The target is the bacterial acyl-CoA thioester hydrolase YbgC.

Target sequence: MLETLTPIRVRYAETDAMGIVHHAVYPVWMELGRSEFLRAQGQGYSEWEAQGIFMSVGELKVRYRSPARYDELVQVRTWLKEAGRRRVVFGYEVTRDGQRLAEGESIHIVTGPDGRARVLPDALLAQVAGAVRS

Starting nanobody sequence: EVQLLESGGGEVQPGGSLRLSCAASGFTLGDYTMSWYRQAPGKQREWVSVITADGKTDYAESVKGRFTISRDNAKNTLYLQMSSLRAEDTAVYYCTSAPNDDEDPDRLSLYWGQGTLVTVKP

Predicted starting complex, target first:
């Protein structure tokens, strides 16, 4: 899959007293989108980790355009911007009814369970490399 | 110059079989990780199967038990044997190769064939 759309109903606990979603919530939504993206490729995070392959976040950027509010239905669009043997880069777009609310990018370093740098095995790389959005 | 040329596509009845071929030139196919991808009309491209240089294979869940990836190193050719075909298998099928050594270890570039159309009739 070149991209996934992950629907999220905004929860009361995610908002302040004015009903506006706190900025720190968006990375959590993006993590959910990333997890669903990998699942759509045929294997989720848990299966990668069972093979000793972890993706550690090295950098996360979020740009906020418009607020989200309690009980709105938002979508997290998730795609791969880049994929290589040592790292992958995800792109994110959070929308409500087609309106962009936020956008983001995360850079992940491939590591083993010991936290040391690793190379993606060719079989796993083959599953994601053709999913990179040009 | 790397080239990949798919063939063997066509029309087939449900439950039928086809064998796709991907002739490689400009490199030794058996030294590379090779994959099949497919794209159905109006759908996103999806991974189908992989064979690594050391001969390990894997399959998308939707095709496990029905499709078999293989290669003939003497002919420098990759194969996809498809059986028990279903309407949802209708797609353009592409072969790809992943270079063993690339100039940017943080960003892999794949080589792609032109594709071959498989149509499973109702």
């Amino acid at each position: 899959m070149l991209e996934t759309l992950t629907p999220i109903r905004v929860r009361y606990a995610e908002t302040d007293a004015m009903g506006i979603v706190h900025h720190a919530v968006y990375p959590v939504w993006m993590e959910l989108g990333r997890s669903e993206f990998l699942r759509a490729q045929g294997q989720g995070y848990s299966e990668w980790e069972a093979q000793g392959i972890f993706m550690s976040v090295g950098e996360l950027k979020v740009r906020y355009r418009s607020p989200a509010r309690y009980d709105e239905l938002v979508q997290v669009r998730t795609w791969l911007k880049e994929a290589g043997r040592r790292r992958v880069v995800f792109g994110y777009e959070v929308t409500r009814d087609g309106q962009r609310l936020a956008e983001g990018e995360s850079i992940h370093i491939v590591t083993g369970p010991d936290g040391r740098a690793r190379v993606l095995p060719d079989a796993l790389l083959a599953q994601v490399a053709g999913a990179v959005r040009s | 110059e790397v080239q990949l040329l798919e063939s063997g596509g066509g029309e087939v009845q449900p439950g039928g079989s086809l064998r796709l071929s991907c002739a490689a030139s400009g490199f030794t196919l058996g030294d590379y990780t090779m994959s099949w991808y497919r794209q159905a009309p109006g759908k996103q491209r999806e991974w189908v199967s992989v064979i690594t240089a050391d001969g390990k294979t894997d399959y998308a869940e939707s095709v496990k038990g029905r499709f078999t990836i293989s290669r003939d190193n003497a002919k420098n050719t990759l194969y996809l044997q498809m059986s028990s075909l279903r309407a949802e298998d209708t797609a353009v099928y592409y072969c790809t190769s992943a270079p063993n050594d690339d100039e940017d270890p943080d960003r892999l570039s794949l080589y792609w064939g032109q594709g071959t159309l498989v149509t499973v009739k109702p």

All structures and all effects of sequence changes described here were predicted by computation rather than measured.

## Variant 1: P99D/L110A

P99D/L110A, two changes in the binder's CDR3 loop, ranked far worse than the starting design, which served as the first reference. Pro99 had made a backbone hydrogen bond to target Arg85, and Leu110 had rested against target Ala129. Alanine probably covers less of that nonpolar patch, but the variant could not be placed reliably on the target, so neither change could be singled out.

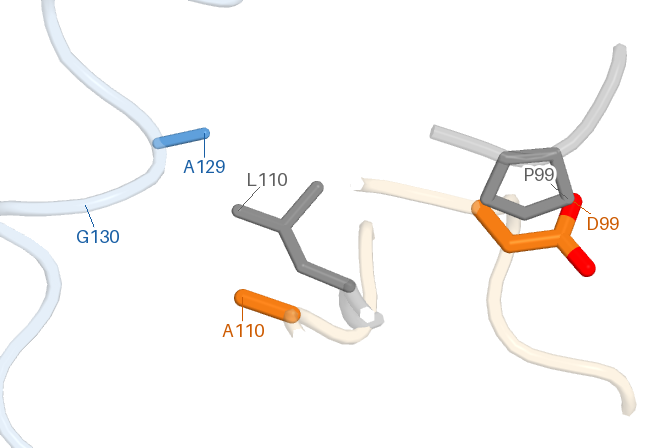
P99D/L110A with target Ala129 and Gly130, showing old side chains in gray, new ones in orange and target residues in blue. These views use one predicted model apiece and draw its polar contacts as dashes; the text follows the consensus of the predictions, so the two can differ.

## Variant 2: N100F/D102G

The CDR3 pair N100F/D102G was predicted to impair binding. Asn100 had only grazed target Arg85, and Asp102 had no consistent partner. No reliable binding position emerged afterward, and such sparse starting contacts do not explain the loss.

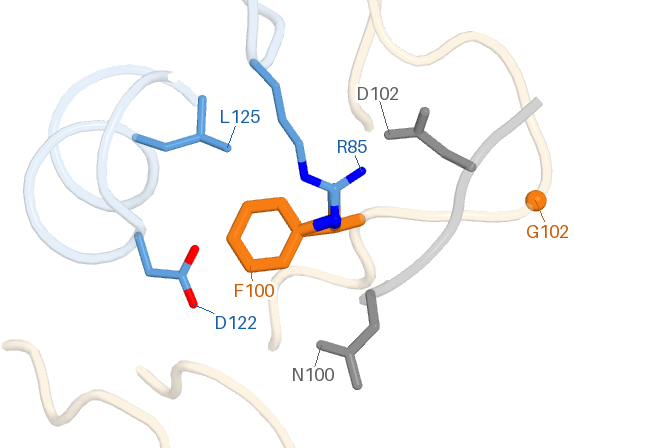
N100F/D102G with target Arg85, Asp122 and Leu125.

## Variant 3: T52R/N100D

With T52R/N100D, the nanobody was predicted to bind far more weakly. Thr52, in CDR2, had sat against Ala123 on a target helix. Arginine may be too long for that spot, although the new complex was too uncertain to inspect, and Asp100 may also have contributed.

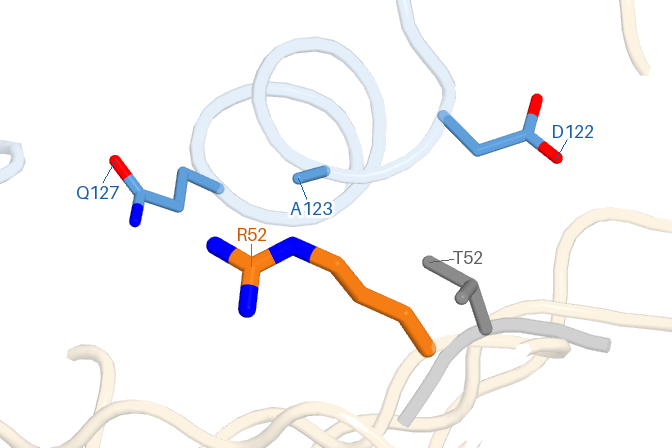
T52R with target Asp122, Ala123 and Gln127.

## Variant 4: T57I/L108V

T57I/L108V ranked better and became the reference. CDR2 position 57 had no lasting target contact with either side chain. In CDR3, Val108 kept leucine's packing against target Leu125 and its backbone hydrogen bond with target Ala83.

The differences lay elsewhere. Binder Tyr37 gained a hydrogen bond to the backbone of target Gln127, and binder Asp58 gained one to target Gln43, while binder Thr33 lost its bond to target Asp122. A small shift in how the nanobody sat may account for the benefit.

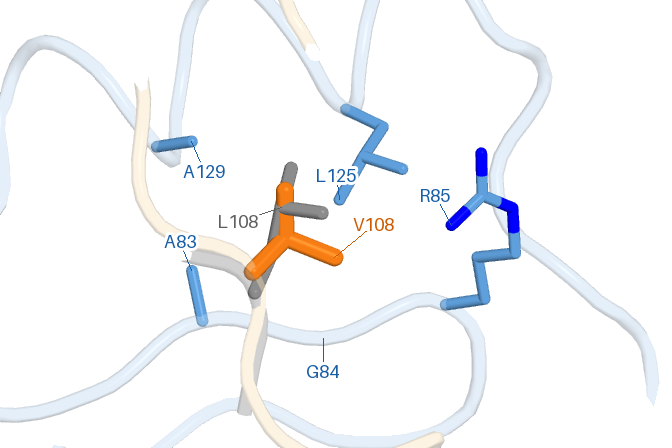
L108V with target Ala83, Leu125 and Ala129.

## Variant 5: K56V/P99T

K56V/P99T was predicted to improve binding, and both changes were carried forward. In CDR2, Val56 brushed target Ala123, where lysine had made no regular contact. Pro99 had by now only skimmed target Arg85, and Thr99 had no steady partner. These slight contacts explain little, but framework Trp47 gained packing against target Gly42 and Ala126, suggesting an indirect effect.

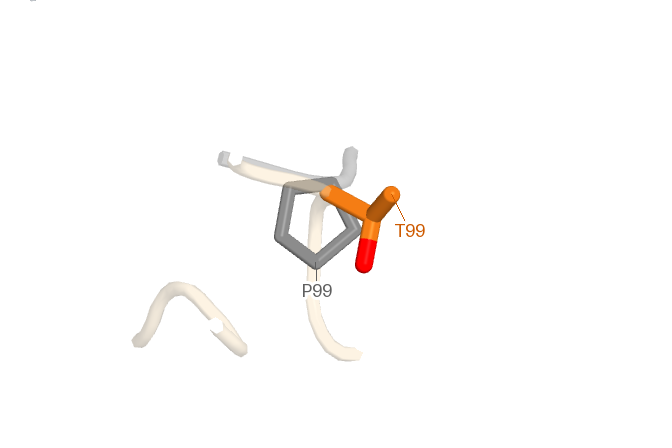
P99T, with no target residue near enough to be drawn.

## Variant 6: R107K/L110S

R107K/L110S ranked far worse than the new reference. In CDR3, Arg107 had formed a salt bridge with Glu82 on a target strand. Lysine still lay against Glu82 but lost the bridge despite keeping the positive charge. Ser110 hardly reached target Ala129, which leucine had covered. Either loss could have mattered.

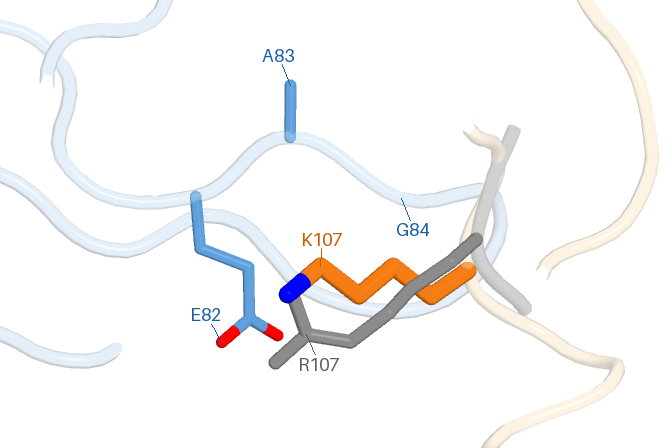
R107K with target Glu82, Ala83 and Gly84.

## Variant 7: R107N/L110T

At the same positions, R107N/L110T was predicted to bind much more weakly. The short, neutral Asn107 lost contact with target Glu82, and Thr110 met target Ala129 only marginally. As in variant 6, a salt bridge and a nonpolar contact faded together, so their costs could not be separated.

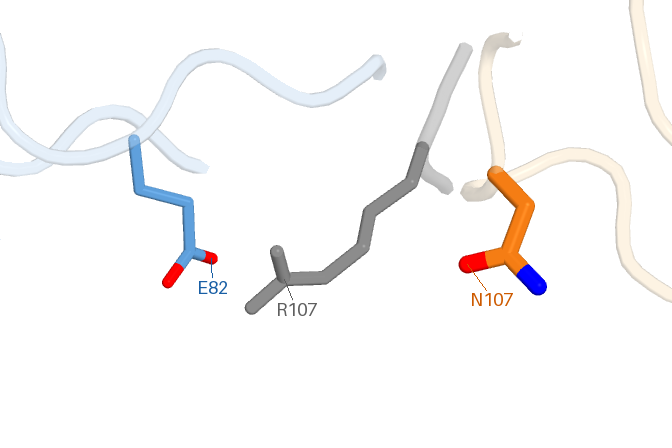
R107N with target Glu82.

## Variant 8: D58K/R107D

D58K/R107D was predicted to impair binding severely. In CDR2, Asp58 had hydrogen-bonded to target Gln43, whereas lysine made only glancing contacts with target Gln43, Ala123 and Gln127. Asp107 lost both the salt bridge and the packing with target Glu82, plausibly because two acidic side chains avoid each other.

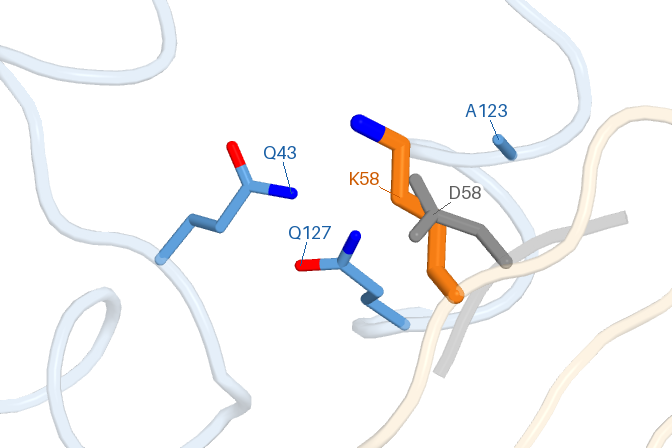
D58K with target Gln43, Ala123 and Gln127.

## Variant 9: D58L/V108L

D58L/V108L was predicted to bind more tightly and became the reference. Leu58 traded the hydrogen bond to target Gln43 for packing against target Ala123. The restored Leu108 reached target Leu125, Ala126 and Ala129, where valine had engaged Leu125 alone. Framework Glu61 also gained a backbone hydrogen bond with target Gly42, though it came near the like-charged target Glu47.

Both leucines covered nonpolar residues on the same target helix, a likely reason for the gain, but neither was tested alone.

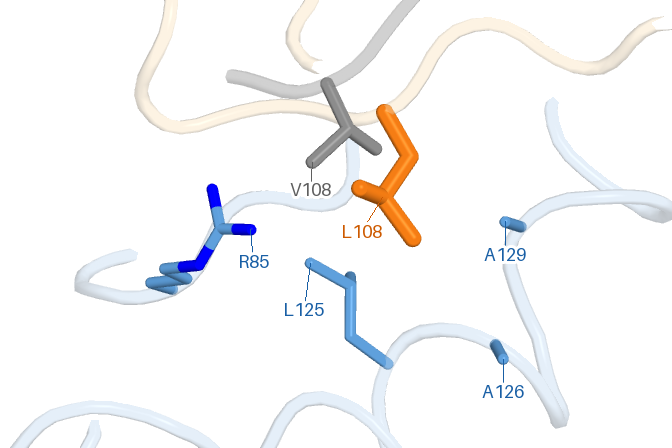
V108L with target Leu125, Ala126 and Ala129.

## Variant 10: V56M/D106I

V56M/D106I ranked far worse. Asp106, in CDR3, had nestled against the target loop from Gly84 to Arg86, hydrogen-bonding through both its backbone and its side chain. Isoleucine, whose side chain cannot accept hydrogen bonds from the loop's backbone, kept only faint contact. That loss probably outweighed the closer packing of Met56 against target Ala123.

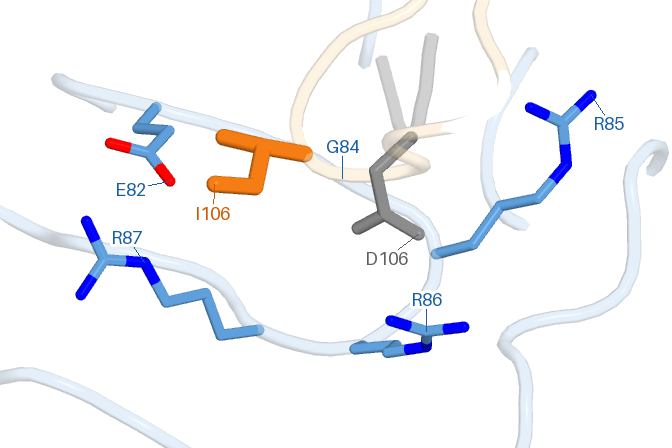
D106I with target Gly84, Arg85 and Arg86.

## Variant 11: V50K/P105Y

For V50K/P105Y, the prediction was much weaker binding. Val50, in CDR2, had lain against target Ala123, and the backbone of CDR3 Pro105 had hydrogen-bonded to target Arg85. The variant gave no trustworthy arrangement of the two proteins. Burying a charge against the helix and loosening CDR3 by removing a proline are both possible causes.

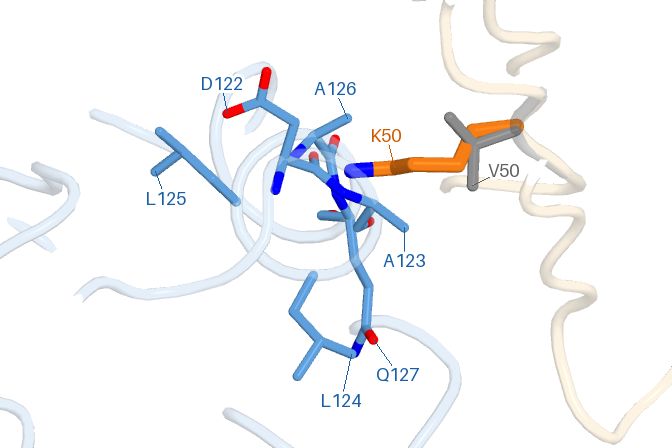
V50K laid onto the reference's pose, with target residues Asp122 through Gln127.

## Variant 12: N100Y/L110S

N100Y/L110S ranked far below the reference. Asn100, which by this stage hydrogen-bonded to target Arg85, gave way to a tyrosine that lay against target Gly84, Arg85 and Leu125 and bonded to the backbone of target Leu120. However, Ser110 lost target Ala129, and framework Trp47 and Glu61 lost their contacts with target Gly42. Richer contacts at one position did not make a better interface overall.

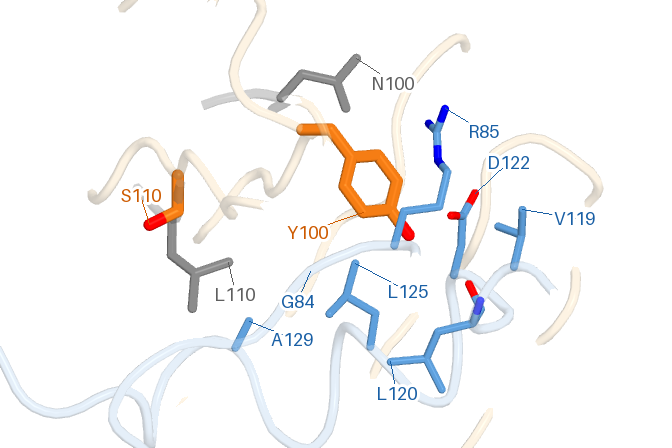
N100Y/L110S with target Gly84, Arg85, Leu120, Leu125 and Ala129.

## Variant 13: P105D/R107E

P105D/R107E was predicted to impair binding greatly. Asp105 preserved the backbone hydrogen bond to target Arg85. Glu107, however, put a negative charge beside target Glu82, against which arginine had packed. Repulsion is a reasonable explanation, especially with two more acids entering an already acidic CDR3.

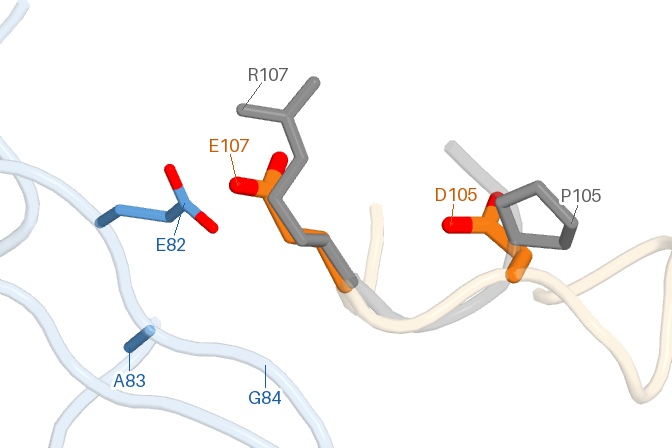
P105D/R107E with target Glu82, Ala83 and Gly84.

## Variant 14: Y59F/L108N

The Y59F/L108N variant was predicted to bind far more weakly. In CDR2, Phe59 lost the hydrogen bond to target Gln43. Tyr59 had made that bond through its backbone, so the missing hydroxyl does not directly explain it. Asn108 retained target Leu125 but gave up Ala126 and Ala129, suggesting that a polar amide is a poor match for this nonpolar helix face.

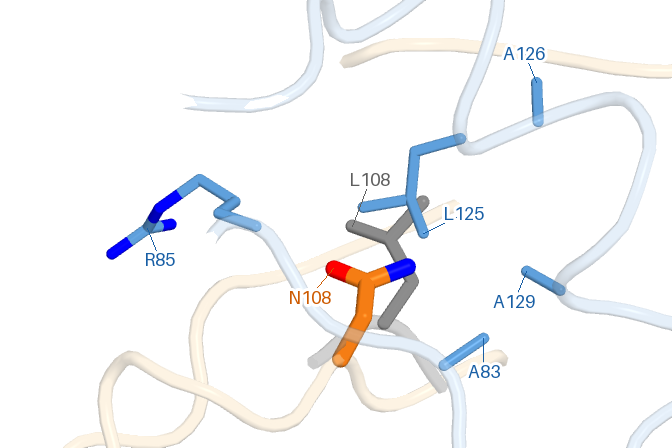
L108N with target Leu125, Ala126 and Ala129.

## Variant 15: T33A/L58K

T33A/L58K ranked much worse. Position 33, in CDR1, had only marginal contact before and after. Lys58 replaced leucine's packing against target Ala123 with light touches on target Gln43, Gln51 and Ala123. Together with variant 8, this suggests that lysine fits poorly here, although it came with another change both times.

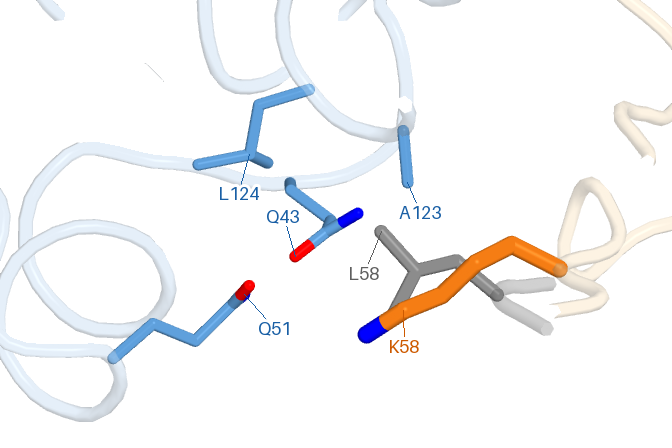
L58K with target Gln43, Gln51 and Ala123.

## Variant 16: P105D/R107T

P105D/R107T ranked worse than the reference. Asp105 lost the backbone hydrogen bond to target Arg85, and Thr107 no longer lay against target Glu82, only skimming target Ala83 to Arg85. Variant 13 differed solely in having glutamate at 107 and fell further, which supports the idea that a negative charge beside Glu82 carries an extra cost.

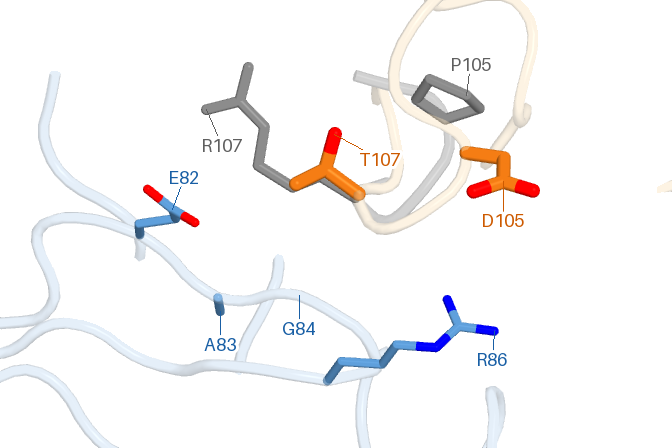
P105D/R107T with target Glu82, Ala83, Gly84 and Arg86.

## Variant 17: D106Y/L110W

D106Y/L110W was predicted to weaken binding sharply. Tyr106 kept a backbone bond with target Arg85 and engaged target Arg86, but lacked aspartate's side-chain bonds to the backbone of both. Trp110 reached target Ala126 as well as Ala129, while the framework lost its contacts with target Gly42. The bulky rings may have shifted the nanobody on the target.

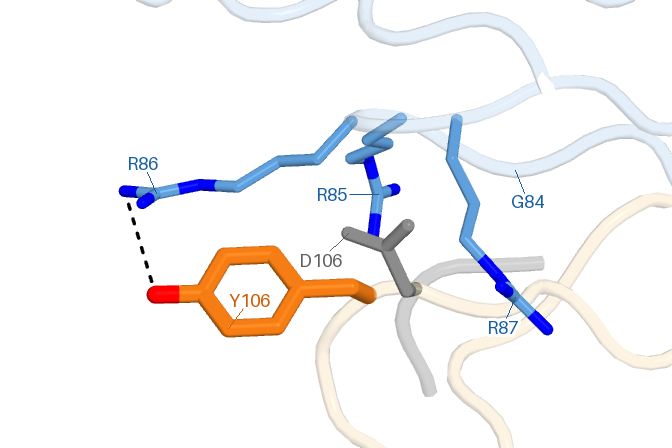
D106Y with target Gly84, Arg85, Arg86 and Arg87.

## Variant 18: R107E/L110H

R107E/L110H ranked far worse. His110 still rested on target Ala129, while Glu107 again brought a like charge close to target Glu82. Binder Glu61 also lost its backbone bond with target Gly42. Repulsion at 107 fits the earlier variants, though the more polar histidine may have added to the cost.

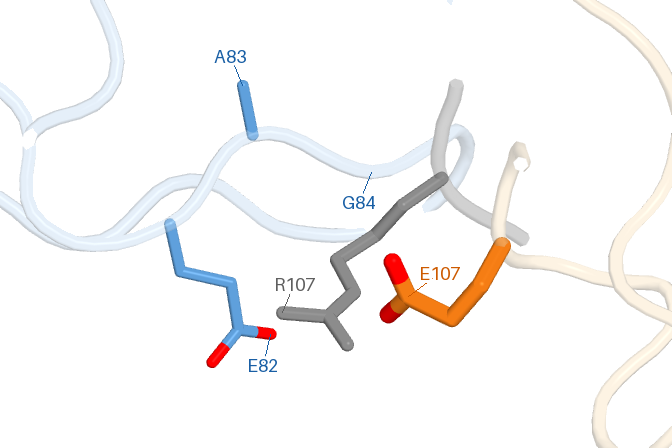
R107E with target Glu82, Ala83 and Gly84.

## What this target wants from a binder

Variant 9 was the best design overall. It carried K56V/T57I/D58L/P99T, with position 108 back at its original leucine. It ranked far better than the start, and its predicted interface was moderately confident.

Final sequence: EVQLLESGGGEVQPGGSLRLSCAASGFTLGDYTMSWYRQAPGKQREWVSVITADGVILYAESVKGRFTISRDNAKNTLYLQMSSLRAEDTAVYYCTSATNDDEDPDRLSLYWGQGTLVTVKP

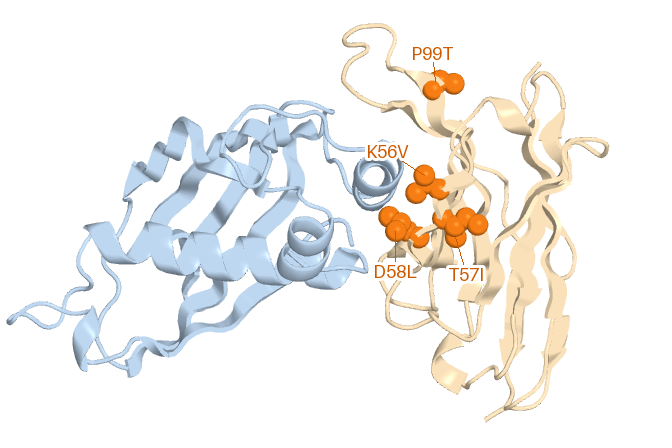
The whole final complex, with the target in pale blue, the binder in pale orange and side chains that differ from the start as orange spheres.

The predictions favored nonpolar coverage of the target helix from Asp122 to Gly130. Binder Val50, Thr52 and Leu58 gathered around target Ala123, while binder Leu108 and Leu110 together covered target Leu125, Ala126 and Ala129. The framework extended this surface through Tyr37 and Trp47 and held the target's N terminus through Gln44 and Arg45, although these positions were never varied.

Along target Glu82 to Arg86, the predictions favored specific polar partners in CDR3: aspartate at 106 to bond with the loop's backbone, arginine at 107 beside Glu82, and Asn100 and the backbone of Pro105 to bond with Arg85.

They disfavored an acid at binder position 107, long positive side chains at 50, 52 or 58, isoleucine or tyrosine at 106, asparagine at 108, and every replacement tried for Leu110. Because the changes came in pairs, most of these preferences are inferences. The favored pattern was medium-sized nonpolar side chains against the helix, hydrogen bonds to the loop, and an arginine facing target Glu82.